# Substitutions in a minibinder against a DUF1579 domain-containing protein

The target was a DUF1579 domain-containing protein from Alphaproteobacteria.

Target sequence: MTETVWGTPNAQPVISGNLVAERRLVGNLLEESLRAASGGAVLRRDFLTFNRIEGRWEYMSFDTRAAVGMMTAQSLGREKNGTIALVFQPFALPGEGAGQGQMLRMRQEIVRIGPDHIVKDQYFTLADGLGGEWLAHRYDAVRRP

Starting binder sequence: GGDDDDDRNGRAWNGARPSSRLSLIETFASYAENSGAEDDAPRRALRQSREALRALAAASASSPSQRLSDADLAALDALLRRIDRWLDEHSHH

Computed backbone of the complex, before any changes:
């Protein structure tokens, strides 16, 4: 699994390899834990379930590397063309200085490239109303048999 | 369109307030600092953050539209010192 980060819209990407995602189904809930391949602490946990009553996907993410708390999202409906499109509730960026936490908006697309290949793309928008959207994170996972 | 995409990306970043850009750089720096010090990716990310902060400070000094407040400049300087300290501490691993 690789993680690609674009720290600014125009930055060269930083690619981290040697990551392992462990996925577990607990009832209708898919849990995913991200770790370094060398072992050690969980870096990120993700939870995905389909809400059959509301007819949409529900998602929660917790990343130990970022002090933004639990990030929650949902889709408008079922996946379309193999893509689950999730819109997160806005969350505050950590920050100091003159009276602000800047709000970040994020949407995520989970795309099945093949039976054993999933890509998660996360698009950021600064919520100050002046910036545009850019691809800020990509998780590229190939499942081992 | 290539030229239109380049202009939109430039406006997207340069159109955002300098304080918003500072907060985002700090978030990605924290992300790198907390990912573990065992490979080259965090170090590369923090060097990029340092260069982005230097560019932000230079823009603040040379352009009224890019001006950071005194409080934001102090936060920028503190973040630079934090990044330098991290890079020094992890050069021995």
């Amino acid at each position: 699994m690789t993680e690609t980060v674009w720290g600014t819209p125009n930055a060269q990407p930083v690619i981290s390899g040697n990551l392992v995602a462990e996925r577990r189904l607990v009832g209708n809930l898919l849990e995913e834990s991200l770790r370094a391949a060398s072992g050690g602490a969980v870096l990120r946990r993700d939870f995905l379930t389909f809400n059959r009553i509301e007819g949409r996907w529900e998602y929660m993410s917790f990343d130990t590397r970022a002090a933004v708390g639990m990030m929650t999202a949902q889709s408008l409906g079922r996946e379309k063309n193999g893509t689950i499109a999730l819109v997160f509730q806005p969350f505050a960026l950590p920050g100091e200085g003159a009276g602000q936490g800047q709000m970040l908006r994020m949407r995520q697309e989970i795309v099945r490239i093949g039976p054993d290949h999933i890509v998660k793309d996360q698009y950021f928008t600064l919520a100050d109303g002046l910036g545009g959207e850019w691809l800020a994170h990509r998780y590229d996972a190939v499942r081992r048999p | 369109g290539g030229d239109d995409d380049d202009d939109r990306n430039g406006r997207a970043w340069n159109g955002a307030r300098p304080s918003s850009r500072l907060s985002l750089i700090e978030t990605f720096a924290s992300y790198a600092e907390n990912s573990g010090a065992e490979d080259d990716a965090p170090r590369r990310a923090l060097r990029q953050s340092r260069e982005a902060l230097r560019a932000l400070a230079a823009a603040s000094a040379s352009s009224p539209s890019q001006r950071l407040s005194d409080a934001d400049l102090a936060a920028l300087d503190a973040l630079l010192r934090r990044i330098d300290r991290w890079l020094d501490e992890h050069s021995h691993h």

All structures and changes in binding described here were computed, and none was measured.

1. The first variant combined Ala16Met and Glu26Arg in the binder, and predicted binding was improved. In the loop after helix 1, Ala16 had touched the target's Leu126, whereas the longer methionine also reached Pro9 and Trp134, plausibly covering more nonpolar surface. In helix 2, Arg26 rested against target Gly95, which glutamate had only grazed. Either substitution could have been responsible, and both were carried forward.

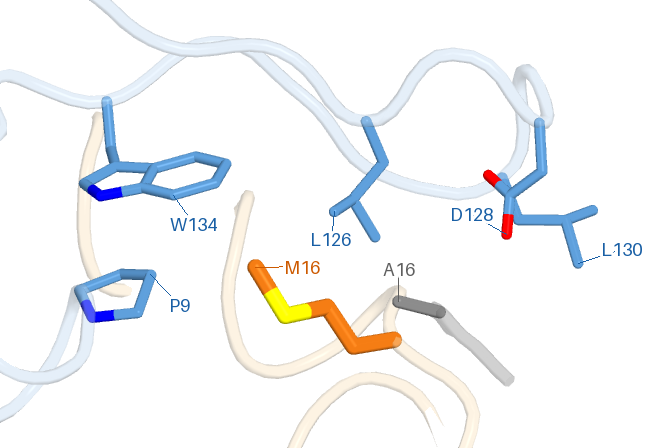
Ala16Met near target Pro9, Leu126 and Trp134, with the old side chain gray, the new one orange and target residues blue. Each close-up shows one of several predicted models, with close polar atoms joined by dashes; the description keeps to bonds found in a majority of the models.

2. Met16Glu, Glu38Ile and Asp39Glu together were predicted to impair binding severely. No reliable complex was modelled, so only the former contacts offered clues. A charge replaced Met16 on its nonpolar patch. In the loop before helix 3, isoleucine could not reproduce Glu38's hydrogen bond to target Ser38, and lengthening Asp39 may have disturbed its bond to the target's Gly17 backbone.

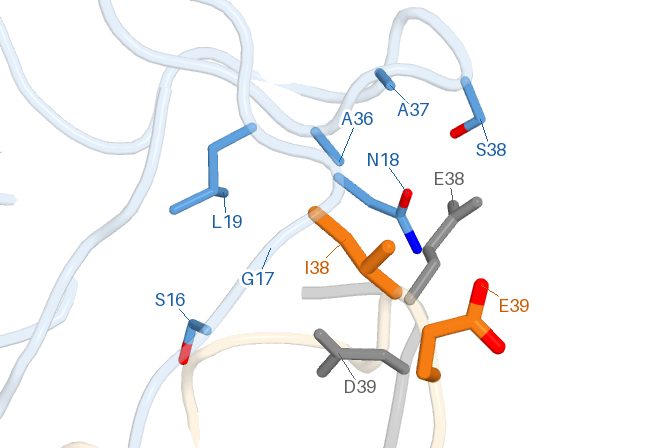
Glu38Ile and Asp39Glu, laid onto the earlier design's pose, near target Gly17, Ala36 and Ser38.

3. With Arg8Tyr, Glu38Asn and Ala41Leu, predicted binding was greatly reduced, and the binder could not be placed with confidence. Arg8, in helix 1, had lain against target Trp134 and formed a salt bridge with Glu133, which neutral tyrosine could not replace. The shorter Asn38, or the bulkier Leu41 where alanine had met target Ser16, may also have contributed.

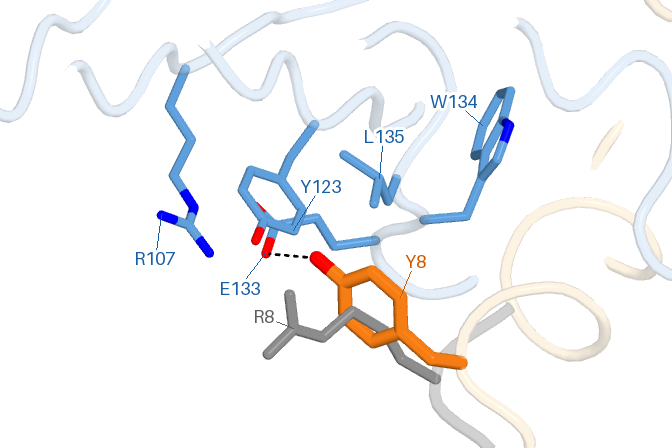
Arg8Tyr near target Arg107, Glu133 and Trp134.

4. Ala12Gln and Glu38Gln reduced predicted binding. Ala12, in helix 1, had fitted against target Pro9, Gly132 and Trp134. Glutamine added a hydrogen bond to the Gly132 backbone but lost touch with Trp134, as did the binder's Arg8, suggesting that a small side chain suited this space. Gln38 kept the bond to target Ser38 but no longer touched Ala36.

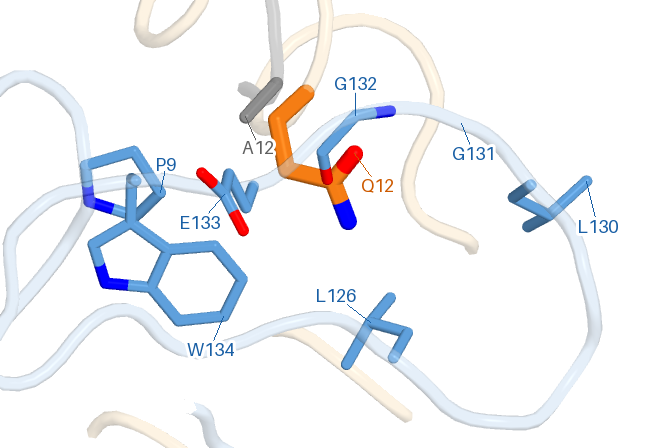
Ala12Gln near target Pro9, Gly132 and Trp134.

5. Met16Thr with Ala41Gln left predicted binding essentially unchanged. Threonine kept target Leu126 and met Asp128, but gave up Pro9 and Trp134. In helix 3, Gln41 spread across the target strand from Val14 to Ser16 and hydrogen-bonded to the Ile15 backbone. Gains and losses may have offset each other, and neither substitution was kept.

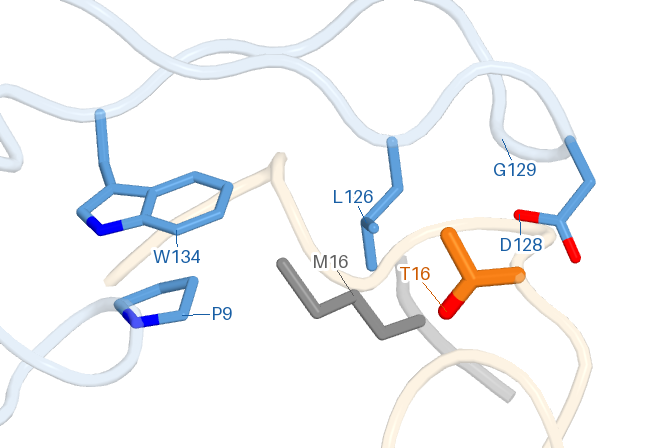
Met16Thr near target Pro9, Leu126, Asp128 and Trp134.

6. The combination of Asn9Met, Ser20His and Ala41Gln was predicted to impair binding strongly, and its placement was uncertain. Asn9, in helix 1, had hydrogen-bonded to the target backbone at Pro9 and Leu135, and Ser20, in helix 2, to target Gln102. Since Gln41 had been tolerated in the previous variant, suspicion fell on the other substitutions, perhaps on histidine's bulk in place of serine.

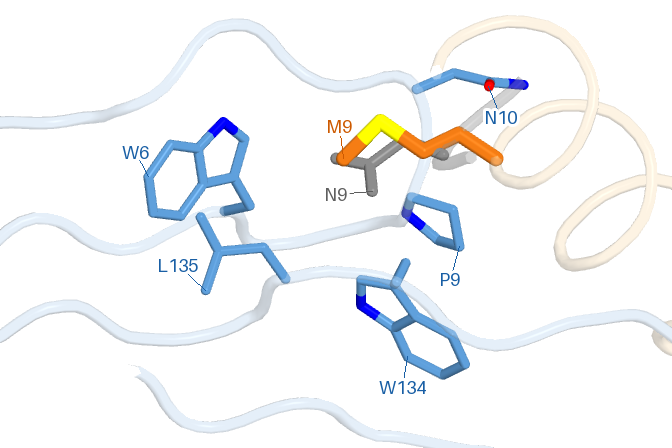
Asn9Met near target Pro9, Trp134 and Leu135.

7. For Phe28Lys with Arg82Glu, predicted binding was about the same as for the best design so far. Phe28, in helix 2, had covered target Val5, Gly7 and Val14. Lysine retained only Gly7 of these but hydrogen-bonded to His137, possibly compensating for the lost packing. Position 82, in helix 4, made no lasting target contact with either residue.

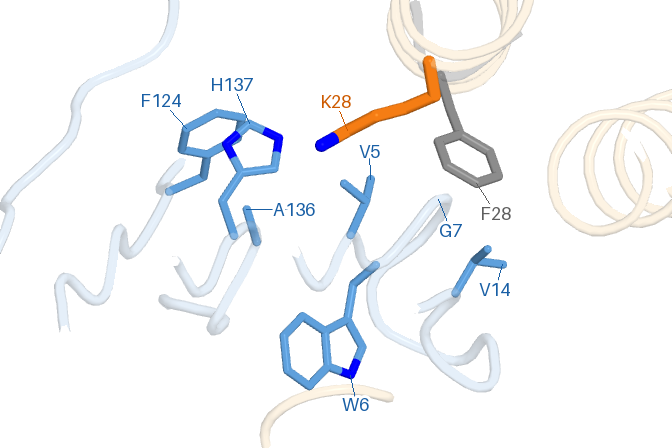
Phe28Lys near target Val5, Gly7, Val14 and His137.

8. Predicted binding was reduced by Arg26Lys and Gln48Glu. Lys26 preserved the positive charge and the contact with target Gly95, and added a hydrogen bond to the Glu96 backbone. In helix 3, Glu48 lost glutamine's bond to the target's Gln12 backbone. This seemed the likelier cause, since an amide can donate a hydrogen bond and a carboxylate cannot.

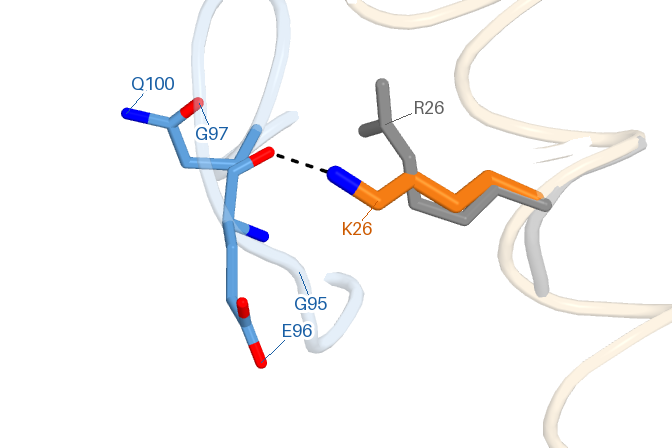
Arg26Lys near target Gly95 and Glu96.

9. Ala12Thr, Met16Val and Phe28Asp brought a large reduction in predicted binding, with no dependable binding geometry. All the replaced residues had made nonpolar contacts. Branched side chains at 12 and 16 may have fitted poorly around target Pro9 and Trp134, while Asp28 put a short, charged group where a ring had covered the target's valines.

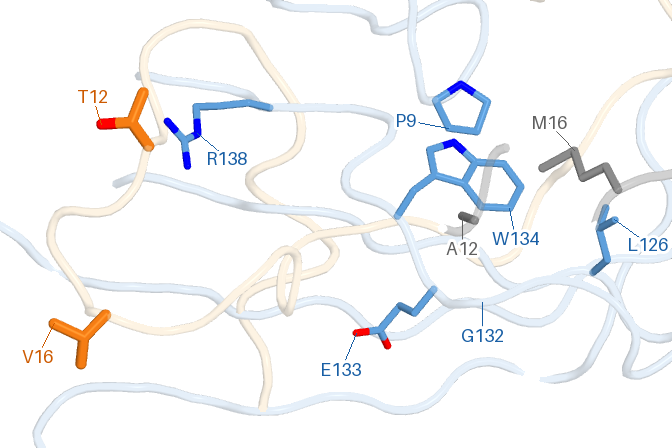
Ala12Thr and Met16Val, laid onto the earlier design's pose, near target Pro9, Leu126 and Trp134.

10. Arg8Asn, Asp39Asn and Ala41Glu were predicted to impair binding greatly, and the modelled arrangement was too uncertain to interpret. The charge that had paired with target Glu133 was again removed. Neutralizing Asp39 by the target's Gly17 backbone, or adding a charge beside target Ser16, could equally have mattered.

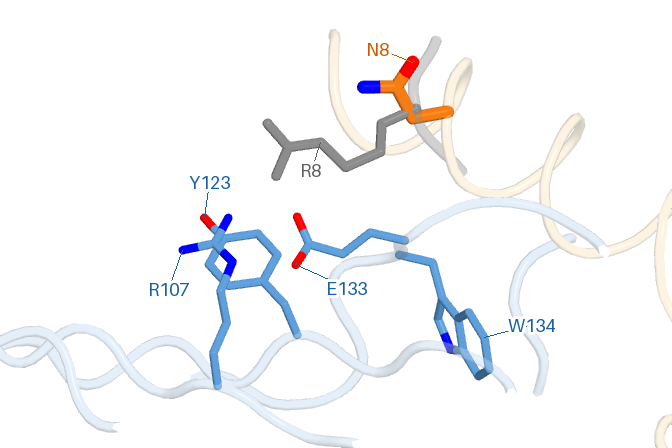
Arg8Asn near target Arg107, Glu133 and Trp134.

11. Trp13Ile and Glu38Ser improved predicted binding. In helix 1, isoleucine kept tryptophan's contacts with target Pro9 and Asn10 but lost Thr8, and the binder's new serine scarcely reached target Ser38. These local losses did not explain the result. Elsewhere, binder Ser23 and Arg26 gained hydrogen bonds to the target backbone at Gln100 and Pro94, respectively, suggesting better seating of helix 2. This variant became the best design so far.

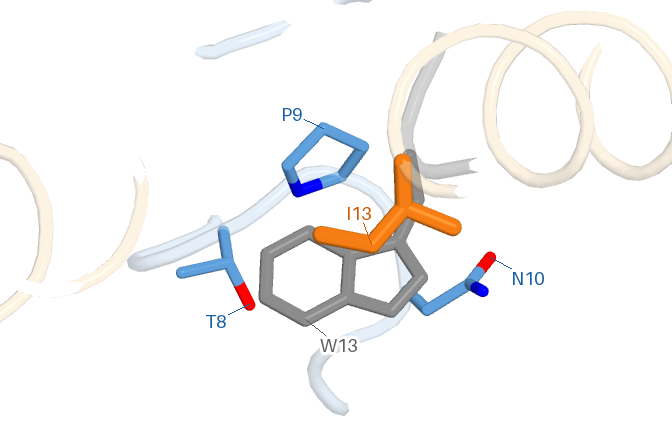
Trp13Ile near target Thr8, Pro9 and Asn10.

12. When Ile13Trp was paired with Ala71Asp, predicted binding was reduced. Tryptophan recovered target Thr8, but Asp71, in helix 4, lost alanine's contact with target Ala98. Binder Ser23 and Asp72 also lost their hydrogen bonds to the target's Gln100 backbone, so a looser hold on that loop may have been responsible.

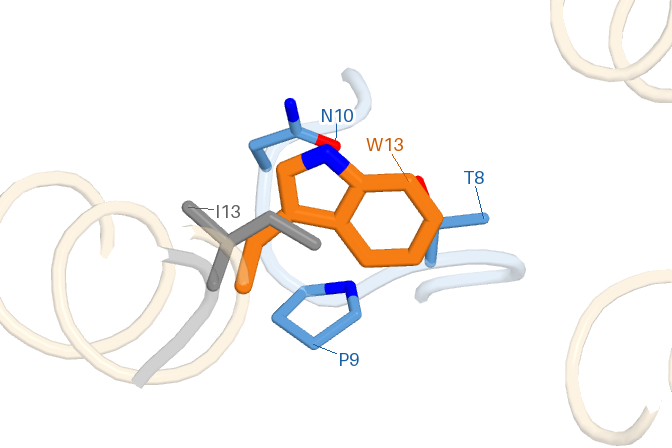
Ile13Trp near target Thr8, Pro9 and Asn10.

13. Asn9Leu with Met16Ser sharply reduced predicted binding and yielded no trustworthy complex. Leucine lacked the amide that had bonded to the target's Pro9 backbone. Serine was probably too small and polar to cover target Pro9, Leu126 and Trp134 as methionine had.

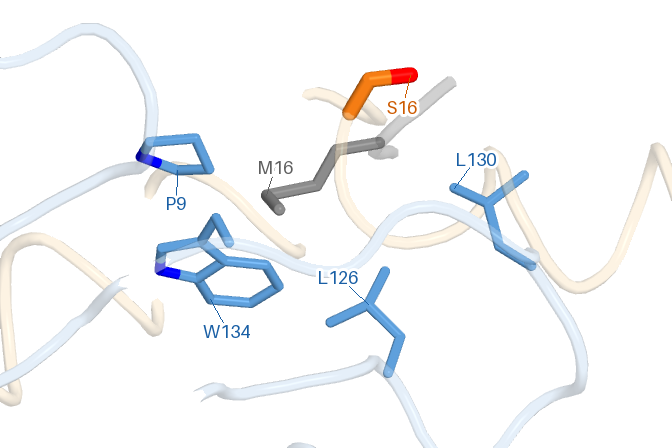
Met16Ser, laid onto the earlier design's pose, near target Pro9, Leu126 and Trp134.

14. Ser20Glu and Asp72Tyr were predicted to impair binding severely, leaving the binder's position in doubt. Ser20 had bonded to target Gln102 and touched Leu126, and glutamate may have been too large there or repelled by the target's nearby Asp128. Tyrosine also removed the carboxylate with which Asp72, in helix 4, had engaged the target's Gln100 backbone.

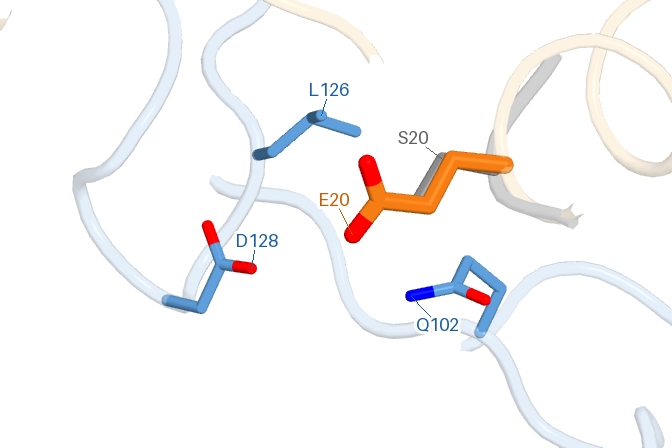
Ser20Glu near target Gln102, Leu126 and Asp128.

15. With Thr27Asn and Ser38Glu, predicted binding was improved. In helix 2, asparagine lay against target Leu93 just as threonine had, and the restored Glu38 made no persistent contact. Binder Arg17 gained a salt bridge with target Asp128, but the contacts of the substituted residues gave no clear explanation. Both substitutions were retained.

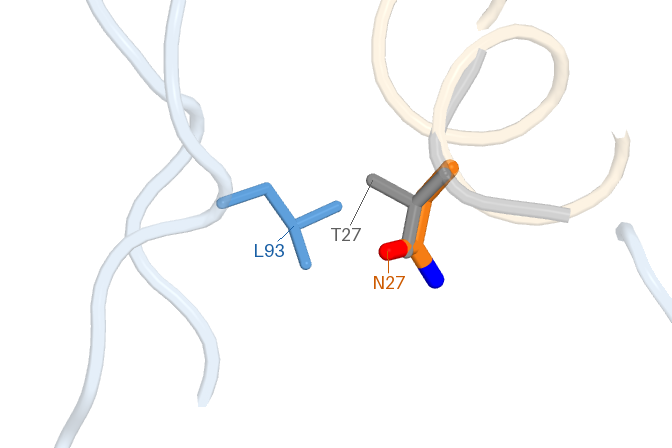
Thr27Asn near target Leu93.

16. Ile13Trp, Ala71Asp and His90Asn made little difference to predicted binding and were not adopted. Trp13 again added target Thr8, and this time Asp71 stayed against target Ala98. Position 90, in helix 4, had no stable target contact before or after. Binder Arg26 gained a bond to the target's Gln100 backbone, perhaps balancing Tyr31's lost contacts with target Val5, Asp63 and His137.

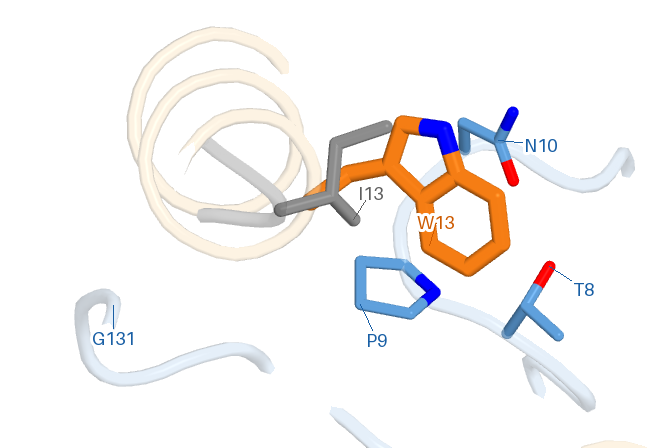
Ile13Trp near target Thr8, Pro9, Asn10 and Gly131.

17. Asp6Leu, Ile13Trp and Asn34Arg were predicted to improve binding. In helix 1, Leu6 reached target Gln12 where aspartate had made no regular contact, while Trp13 touched the same residues as isoleucine. In helix 2, Arg34 stayed against target Arg65, and the backbone hydrogen bond shifted from Arg65 to Ala66. Added packing may have helped, although binder Tyr31 lost bonds to target Asp63 and Tyr139, and no substitution could be credited alone. All were carried forward.

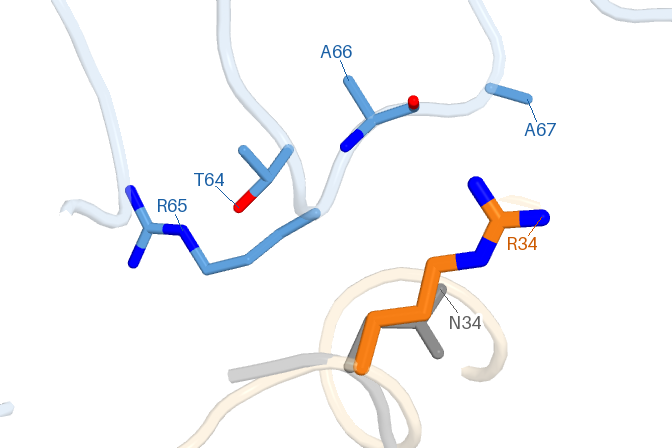
Asn34Arg near target Arg65 and Ala66.

18. Predicted binding was effectively unchanged by Leu6Lys and Asn9Leu, so the best design so far stood. Lys6 only brushed target Gln12 and its neighbors. Leu9 gave up the hydrogen bond to the target's Leu135 backbone but added Trp6 and Thr8 to the existing contacts with Pro9 and Trp134. Its tolerance here suggested that Met16Ser had been the greater problem in variant 13.

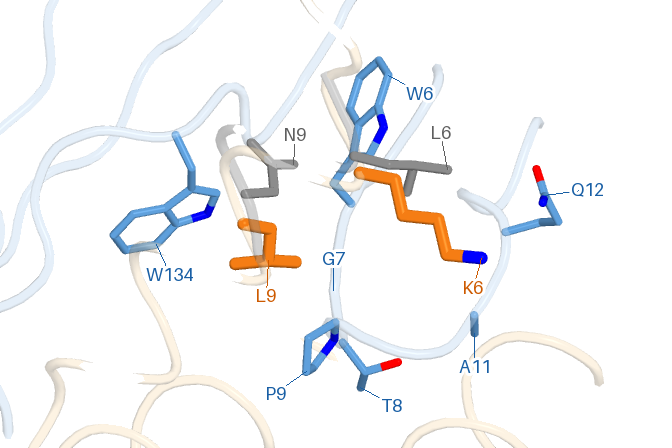
Asn9Leu and Leu6Lys near target Trp6, Thr8, Pro9, Gln12 and Trp134.

19. Asn27Leu with Glu38Ser greatly reduced predicted binding. Leucine lay against target Pro94 instead of Leu93, while binder Ser19 lost its contacts with target Gln100 and Ser20 its contact with target Leu126. Position 38 lost its bond to target Ser38. Because serine there had been part of an improved variant, the likelier cause was that Leu27 displaced helix 2.

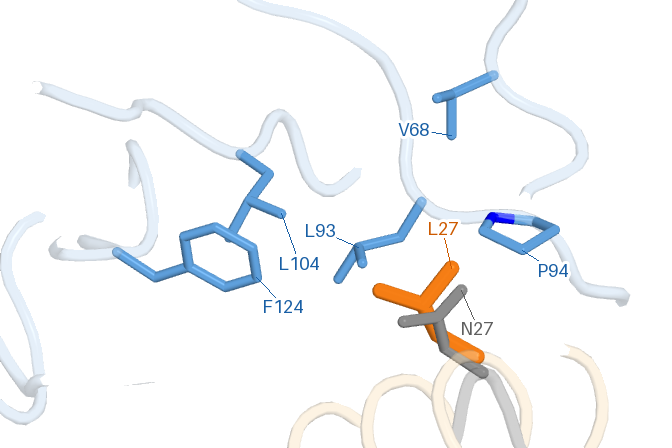
Asn27Leu near target Leu93, Pro94 and Phe124.

Variant 17 was the best design overall, with a confidently modelled interface and predicted binding greatly improved over the start. Its net substitutions were Asp6Leu, Ala16Met, Glu26Arg, Thr27Asn and Asn34Arg.

Final binder sequence: GGDDDLDRNGRAWNGMRPSSRLSLIRNFASYAERSGAEDDAPRRALRQSREALRALAAASASSPSQRLSDADLAALDALLRRIDRWLDEHSHH

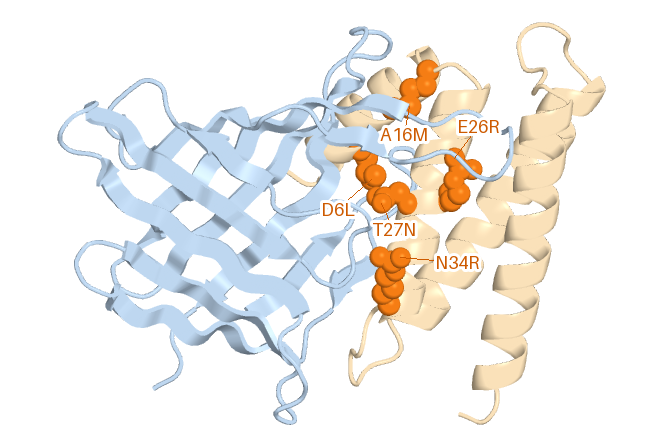
The final complex, with the target pale blue, the binder pale orange and side chains that differ from the start as orange spheres.

The predictions favored nonpolar cover of the target's Pro9, Leu126 and Trp134, supplied by a small Ala12 and a long Met16 in the binder. Beside this patch, they favored the binder's Arg8 near target Glu133 and Arg17 paired with target Asp128. Binder position 13 accepted tryptophan or isoleucine, and position 9 asparagine or, in one setting, leucine.

Along binder helix 2, the favored arrangement had a small Ser20 bonding to target Gln102, Arg26 by target Gly95 and Glu96, and Asn27 against target Leu93. Phe28 covered the target's Val5 and Val14, although lysine was tolerated, and Tyr31 and Arg34 lay against target Arg65. In helix 3, the predictions favored an amide at position 48 bonding to the target's Gln12 backbone.

The changes they disfavored were larger residues at binder positions 12 and 20, glutamate, valine or serine at 16, leucine at 27, acidic residues at 28 and 48, and replacement of Arg8 or Asp39. Each appeared only alongside other substitutions, so these preferences remain inferences from predicted binding.